User: The target is endoribonuclease YbeY from Candidatus Moranbacteria: MHIALDYDAEVDAPFSPDFFATVALRTLTAFVPSSFPAEIEIHISVTCISREKIAELNADYRGINKVTDVLSFGEYEKREDFARETTSPIFLGEIFLCPDFIREASEEDKVTFEREMTYIFSHGVLHLIGFDHEEEMFTLQEQVTDVLTGKKEYTIEKGA
The starting design is a 92-residue minibinder: MSKEKKKQLKIRRGFFLYTLLKLGKYLPKYEKKNEKIGKNWSKMSKEEREEAKEFLDEFEEELKEVVKKEGNPKLKIFLIIFQRLFKLLSKQ

A model of the two together, with the target as the first chain:
Amino acid sequence: MHIALDYDAEVDAPFSPDFFATVALRTLTAFVPSSFPAEIEIHISVTCISREKIAELNADYRGINKVTDVLSFGEYEKREDFARETTSPIFLGEIFLCPDFIREASEEDKVTFEREMTYIFSHGVLHLIGFDHEEEMFTLQEQVTDVLTGKKEYTIEKGA
Amino acid sequence: MSKEKKKQLKIRRGFFLYTLLKLGKYLPKYEKKNEKIGKNWSKMSKEEREEAKEFLDEFEEELKEVVKKEGNPKLKIFLIIFQRLFKLLSKQ
Repeated sequence: MHIALDYDAEVDAPFSPDFFATVALRTLTAFVPSSFPAEIEIHISVTCISREKIAELNADYRGINKVTDVLSFGEYEKREDFARETTSPIFLGEIFLCPDFIREASEEDKVTFEREMTYIFSHGVLHLIGFDHEEEMFTLQEQVTDVLTGKKEYTIEKGA
Repeated sequence: MSKEKKKQLKIRRGFFLYTLLKLGKYLPKYEKKNEKIGKNWSKMSKEEREEAKEFLDEFEEELKEVVKKEGNPKLKIFLIIFQRLFKLLSKQ
């Protein structure tokens, strides 16, 4: 499995395309069955935007004029449909992120910005494949986040 | 151009083609030329890109009318995605 990541930052965001590709790869490989094609190429588009822009998108899509951390626009309504894919490339969809909102949430929750972004972006990837706020979804997010950023024990963890 | 920027541009052109194909189905008279533009964008001369931009401007304007009439939230988001990609690739 290979992640091809399209990345654009309209606002300051101290993350690279490689960061998002790593999180996406870890998230998807934690879900897919062993029979999933090993050489499949998966395309994801990631855009970091302002509070104002993500609120506009949220109003347009959900009818909710409110800032949020992440919005995902994908083709899969059921994760089983994604798990059955055999053709490459797969265009998984588009993820919009609000780094300012995510950073504030990390400060409130006393975790690093990187840990919060990993958690929220992994959440967005799972939505692209058709997860809908289930116990399995939250378990996968936590596992991926713990593996990549360390377990949630301290809010001021150094260089972990 | 750096190796990383070249890789990013290639991936973005892939999304542009994908988006053109998906949206072109809503306006069949644009579908064939949208596909040709998306597939050949990187190989187009300056003059060819200006002609393609004029064509895609017309496509965008008609697509806006479809979005307005149908009130489909998903289609509206795909229009916004197209507009973003078109703008970013037009700066190249």
Where do they meet?

Advisor: All structures and outcomes here are computed rather than measured. Binder helix 1 lies across the target's strands, meeting A4 through Y7, H43 through S45, and E94, plus loop residues E75 and F91. Binder helix 4 reaches target strand residues T47, F73 and F96, and a helix bearing L57, D60 and Y61. Each trial is compared with the working design, the best so far.

User: What is your verdict on R12M: a help, a hindrance, or neither?

Advisor: A predicted hindrance. Binder R12 forms a salt bridge with target D6 and a hydrogen bond to the target's Y7 backbone. Uncharged methionine makes neither and only grazes D6, which probably explains the decline.

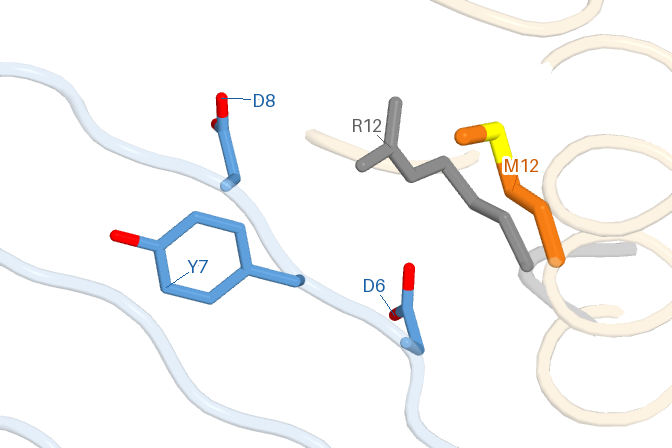
R12M near target D6, Y7 and D8, with the old side chain gray, the new one orange and target residues blue. Only one of the repeated predictions is pictured each time, with dashes for its possible hydrogen bonds; the text goes by what most predictions agree on, which may be fewer bonds.

User: Is R12K with L88H likely to make the binder stickier?

Advisor: No, it is predicted to be far less sticky, with no reliable placement on the target. Lysine keeps the charge but may not reproduce arginine's hydrogen bonding. Binder L88 only brushes target D8, though its replacement could also contribute.

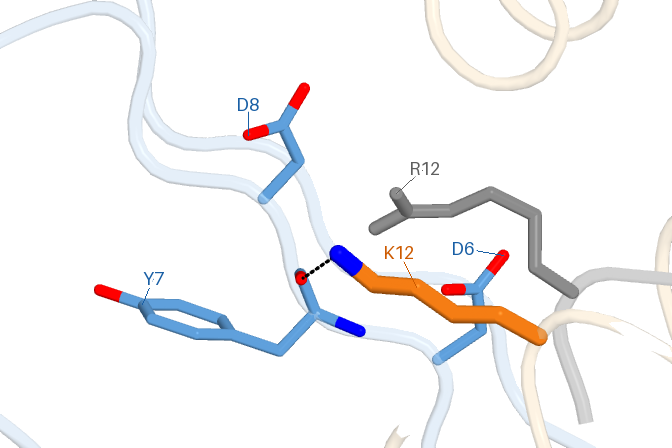
R12K near target D6, Y7 and D8.

User: How does I11W affect recognition of the target?

Advisor: Predicted recognition suffers badly. Binder I11 rests against target A4, L5 and D6, whereas the variant finds no convincing fit. Tryptophan is probably too bulky to lie against this strand.

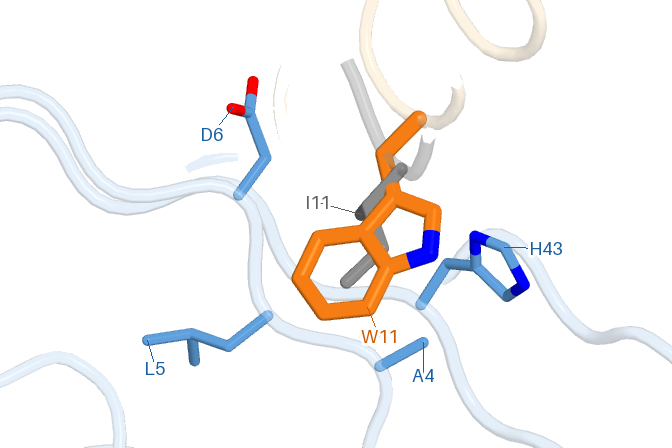
I11W beside target A4, L5, D6 and H43.

User: Would you expect K76Y with I77V to loosen the binder's hold?

Advisor: Yes, the modelled hold loosens. Tyrosine trades lysine's salt bridge with target D60 for a hydrogen bond, while valine still meets target Y61 and F73. The lost charge, the smaller hydrophobic side chain, or both could be responsible.

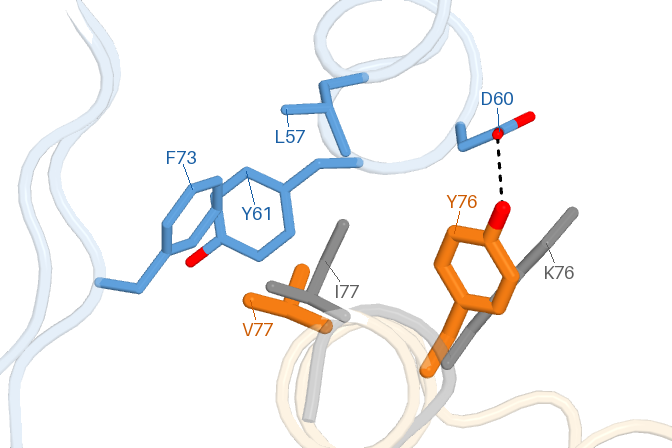
K76Y and I77V with target L57, D60, Y61 and F73.

User: Would the binder bind better or worse after R84A with L88Y?

Advisor: Far worse, in the prediction, and no dependable complex emerges. Alanine cannot make arginine's hydrogen bonds to target S45 and T47, and tyrosine adds bulk near target D8. This trial cannot separate the two effects.

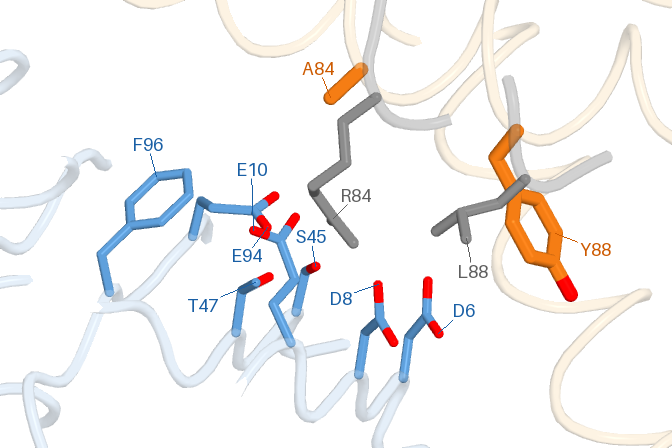
R84A and L88Y with target residues including D8, S45 and T47.

User: Evaluate the effect of E4R with K22D on affinity.

Advisor: Computed affinity decreases sharply, leaving the binder's position uncertain. Binder K22 forms a salt bridge with target E75, so aspartate may turn attraction into repulsion. Binder E4 only skims target P17, but arginine there may matter too.

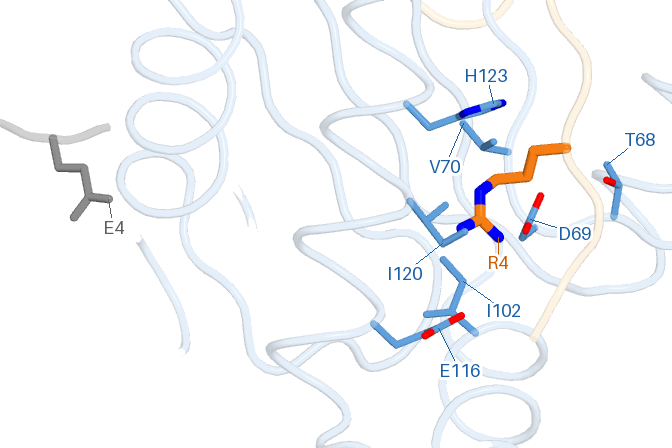
E4R, with the variant laid onto the earlier design's pose, and target residues including T68, D69 and V70.

User: Is F15Q a help, a hindrance, or neither?

Advisor: A large predicted hindrance, with no trustworthy bound arrangement. The binder's F15 ring sits among target D6, H43, I44, S45, F91 and E94. Flexible, polar glutamine presumably cannot replace that broad aromatic surface.

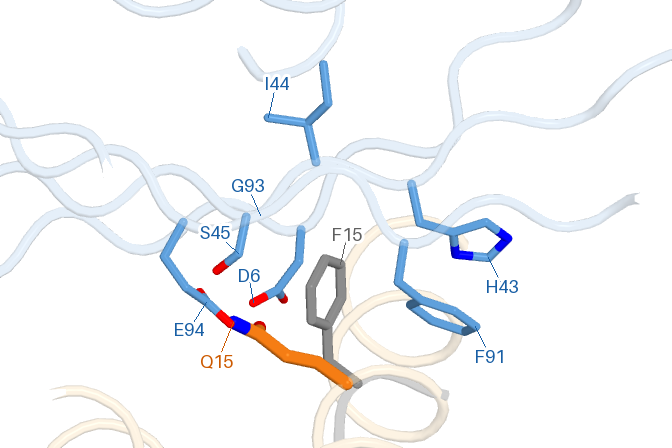
F15Q, overlaid on the earlier design's pose, with target residues including H43, F91 and E94.

User: Is K74L with I81N likely to make the binder stickier?

Advisor: No, far less sticky by prediction, and how it would dock is unclear. Binder K74 lightly touches target Y61 and G74, while binder I81 presses against target E94 and F96. Burying polar asparagine there may be costly, although neither replacement is tested alone.

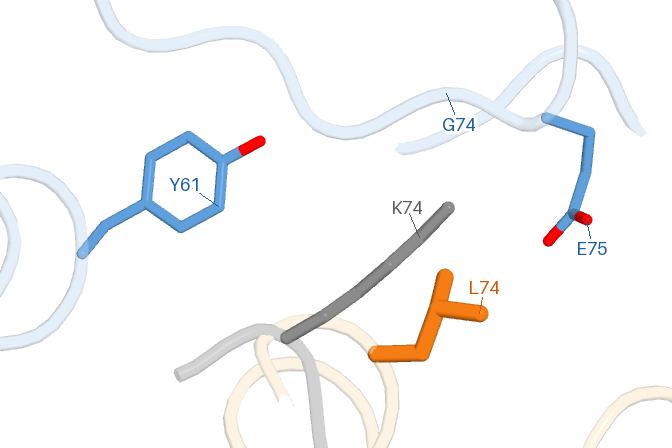
K74L, overlaid on the earlier design's pose, with target Y61, G74 and E75.

User: Could you help me understand what I81V does to recognition?

Advisor: Predicted recognition looks essentially the same. Valine still contacts target E94 and F96, suggesting that a slightly smaller side chain suffices, although binder F15 loses touch with E94. The working design keeps I81.

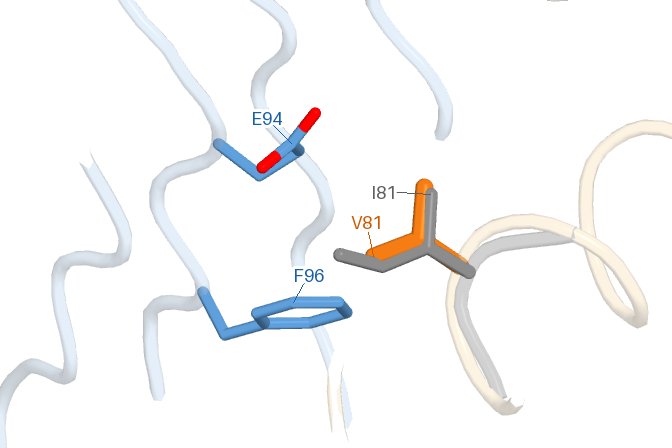
I81V beside target E94 and F96.

User: Would you expect I81T to loosen the hold?

Advisor: Yes, it is predicted to loosen. Threonine hydrogen-bonds to target E94 but gives up isoleucine's packing against E94 and F96. Binder F15 and I80 also lose contact with target E94 and L57, respectively. In this setting, the new bond apparently fails to compensate.

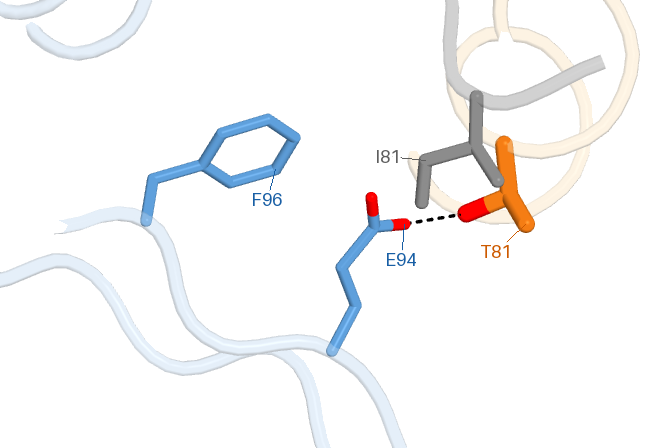
I81T beside target E94 and F96.

User: Would binding be better or worse after N34D?

Advisor: Worse, as computed. This position in binder helix 2 has no persistent target contact before or after, so the contacts do not explain the result.

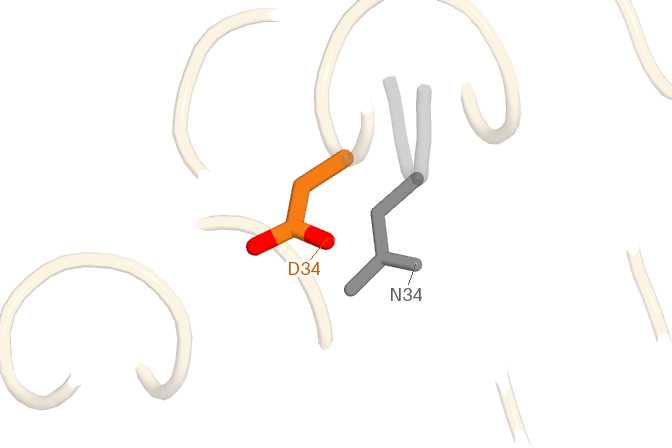
N34D, with no target residue close enough to draw.

User: Evaluate the effect of I11E with I77V on affinity.

Advisor: Predicted affinity decreases greatly, with no well-defined complex. Glutamate puts a negative charge where isoleucine lies against target A4, L5 and the acidic D6, a plausible source of repulsion. Shortening binder I77 beside target Y61 and F73 may add to the loss.

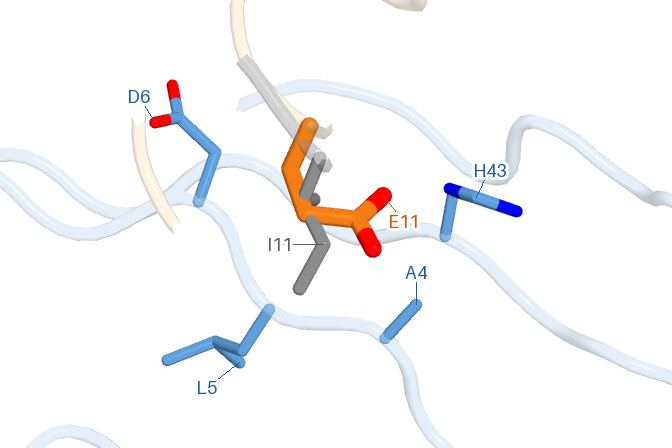
I11E beside target A4, L5, D6 and H43.

User: What is your verdict on I77F?

Advisor: A hindrance to modelled binding. Phenylalanine still meets target Y61 and F73, and binder F78 gains contact with target E75. However, binder Q8 and F15 lose their packing against target P17 and E94, so the larger ring may shift how the binder sits.

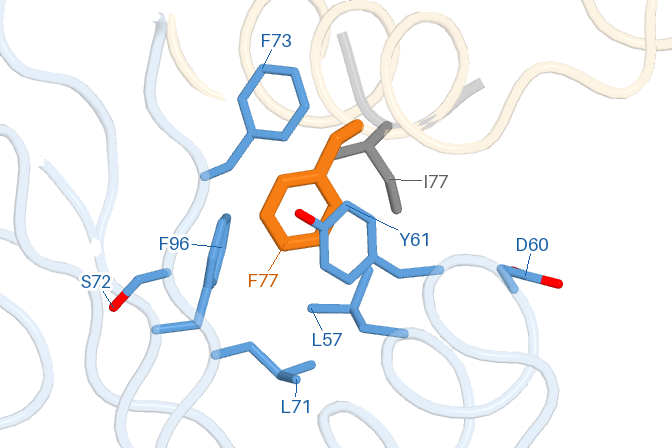
I77F among target residues including L57, Y61, F73 and F96.

User: Is I77Y likely to make the binder stickier?

Advisor: No, it is expected to be less sticky. Tyrosine leaves target Y61, lies against F73 and G74, and hydrogen-bonds to the F73 backbone. Other hydrogen bonds form nearby, but binder F15 loses target D6 and E94, and binder P73 loses target Y61. The disturbed packing seems to outweigh the added bonds.

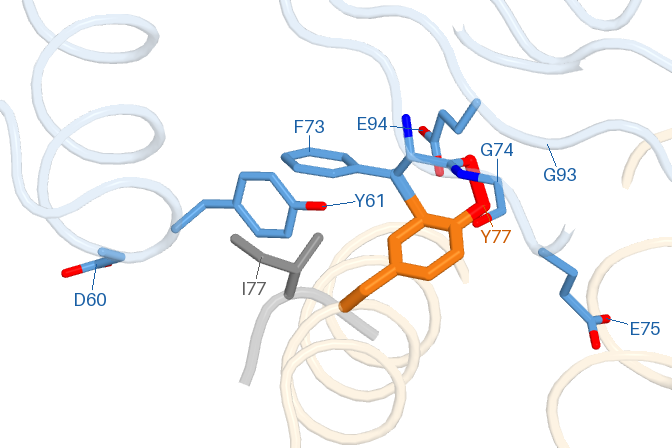
I77Y among target residues including Y61, F73 and G74.

User: How does G14A with F15Y affect recognition?

Advisor: Predicted recognition improves, and both replacements enter the working design. Tyrosine keeps phenylalanine's contacts and adds hydrogen bonds to target E94 and the G93 backbone. Alanine, which generally suits helices better than glycine, brushes target H43 as well as F91. Either could help, despite helix 4 losing some packing against target L57, D60 and Y61.

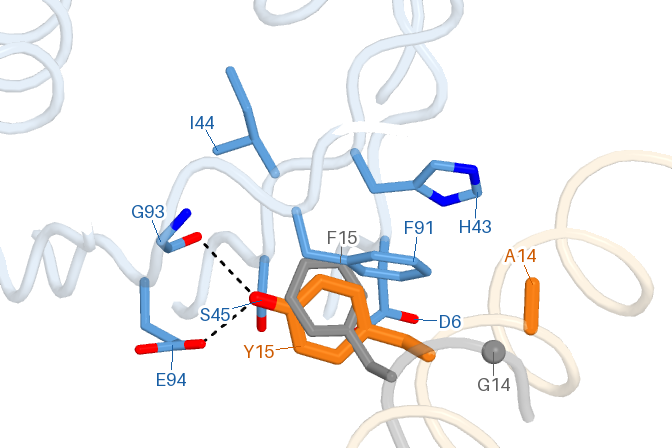
G14A and F15Y with target residues including H43, F91, G93 and E94.

User: Would you expect I11V with I81A to loosen the hold?

Advisor: Yes, the computed hold loosens. Valine no longer reaches target L5, alanine no longer reaches target F96, and binder Y15 loses target H43 and I44. Trimming both side chains may remove too much packing, even with gains such as a salt bridge from binder R84 to target E94.

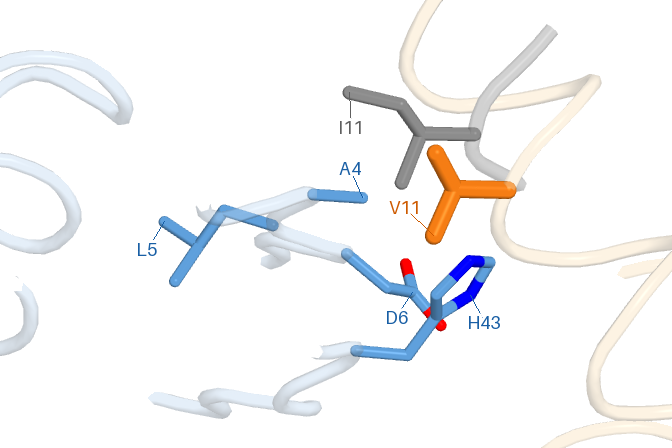
I11V beside target A4, L5, D6 and H43.

User: Would the working design, now carrying A14 and Y15, bind better or worse after I81T?

Advisor: Better, by prediction, so T81 is carried forward. Threonine stays against target E94 and gives up F96, while binder I77 gains contact with target L57. The same replacement is unfavorable in the starting design, so its effect appears to depend on A14, Y15 or both. Perhaps Y15's bond to target E94 makes a small polar neighbor more suitable, but the contacts do not settle this.

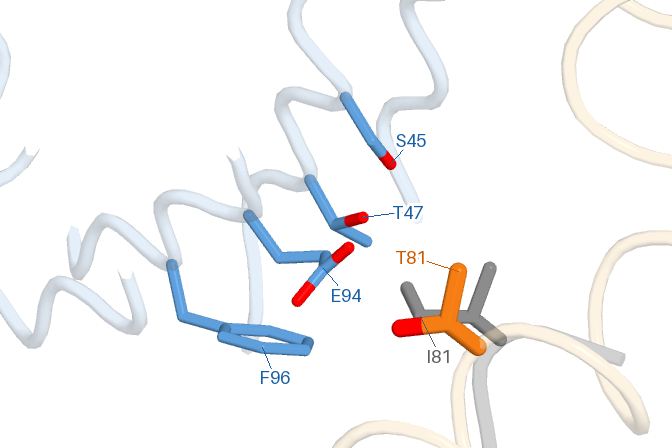
I81T with target S45, T47, E94 and F96.

User: Evaluate the effect of K53A with F78Y on affinity.

Advisor: Modelled affinity decreases. Binder position 78 swaps packing against target E94 for a hydrogen bond to target E75, while binder Y18 loses its own bond to E75, suggesting competition. Binder I77 also loses target L57. Position 53, in binder helix 3, has no lasting target contact either way, but could act indirectly.

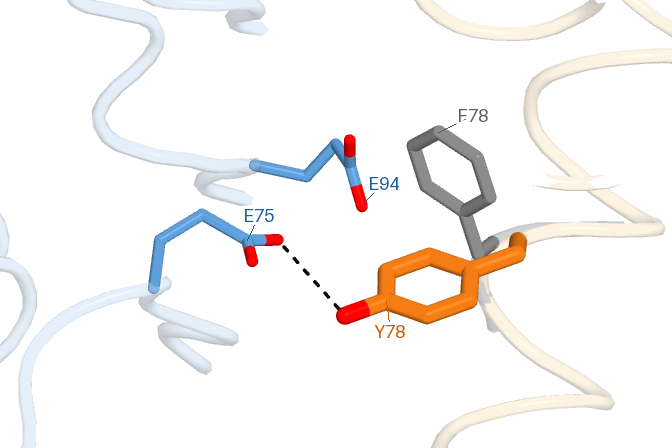
F78Y with target E75 and E94.

User: Which design is best overall?

Advisor: The one carrying G14A, F15Y and I81T. It is predicted to bind far better than the starting design, with a confidently modelled interface. Its sequence is: MSKEKKKQLKIRRAYFLYTLLKLGKYLPKYEKKNEKIGKNWSKMSKEEREEAKEFLDEFEEELKEVVKKEGNPKLKIFLITFQRLFKLLSKQ

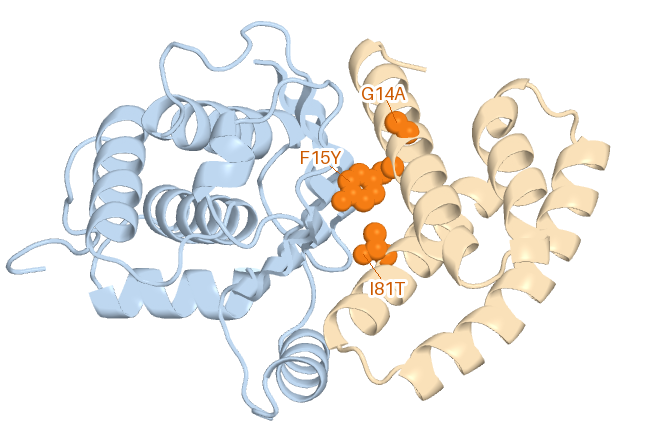
The final complex, with the target pale blue, the binder pale orange, and the G14A, F15Y and I81T side chains as orange spheres.

User: What does this target want from a binder?

Advisor: On binder helix 1, the predictions favor a medium-sized hydrophobic side chain at 11, arginine at 12 for target D6 and Y7, and an aromatic ring at 15. The best version pairs A14 with Y15, whose hydroxyl can reach target G93 and E94. It also retains binder Y18 and K22 as partners for target E75.

On helix 4, the favored design keeps isoleucine at 77 against target F73, phenylalanine at 78, and arginine at 84 for target S45 and T47. Position 81 suits a compact, branched side chain: isoleucine or valine in the starting design, threonine once A14 and Y15 are present.

The predictions argue against tryptophan at 11, aromatic rings at 77, and giving up the arginine at 12 or the ring at 15. Less certainly, since those replacements come paired with others, they disfavor acidic side chains facing target D6 or E75. They favor new hydrogen bonds where the packing around binder position 15 survives.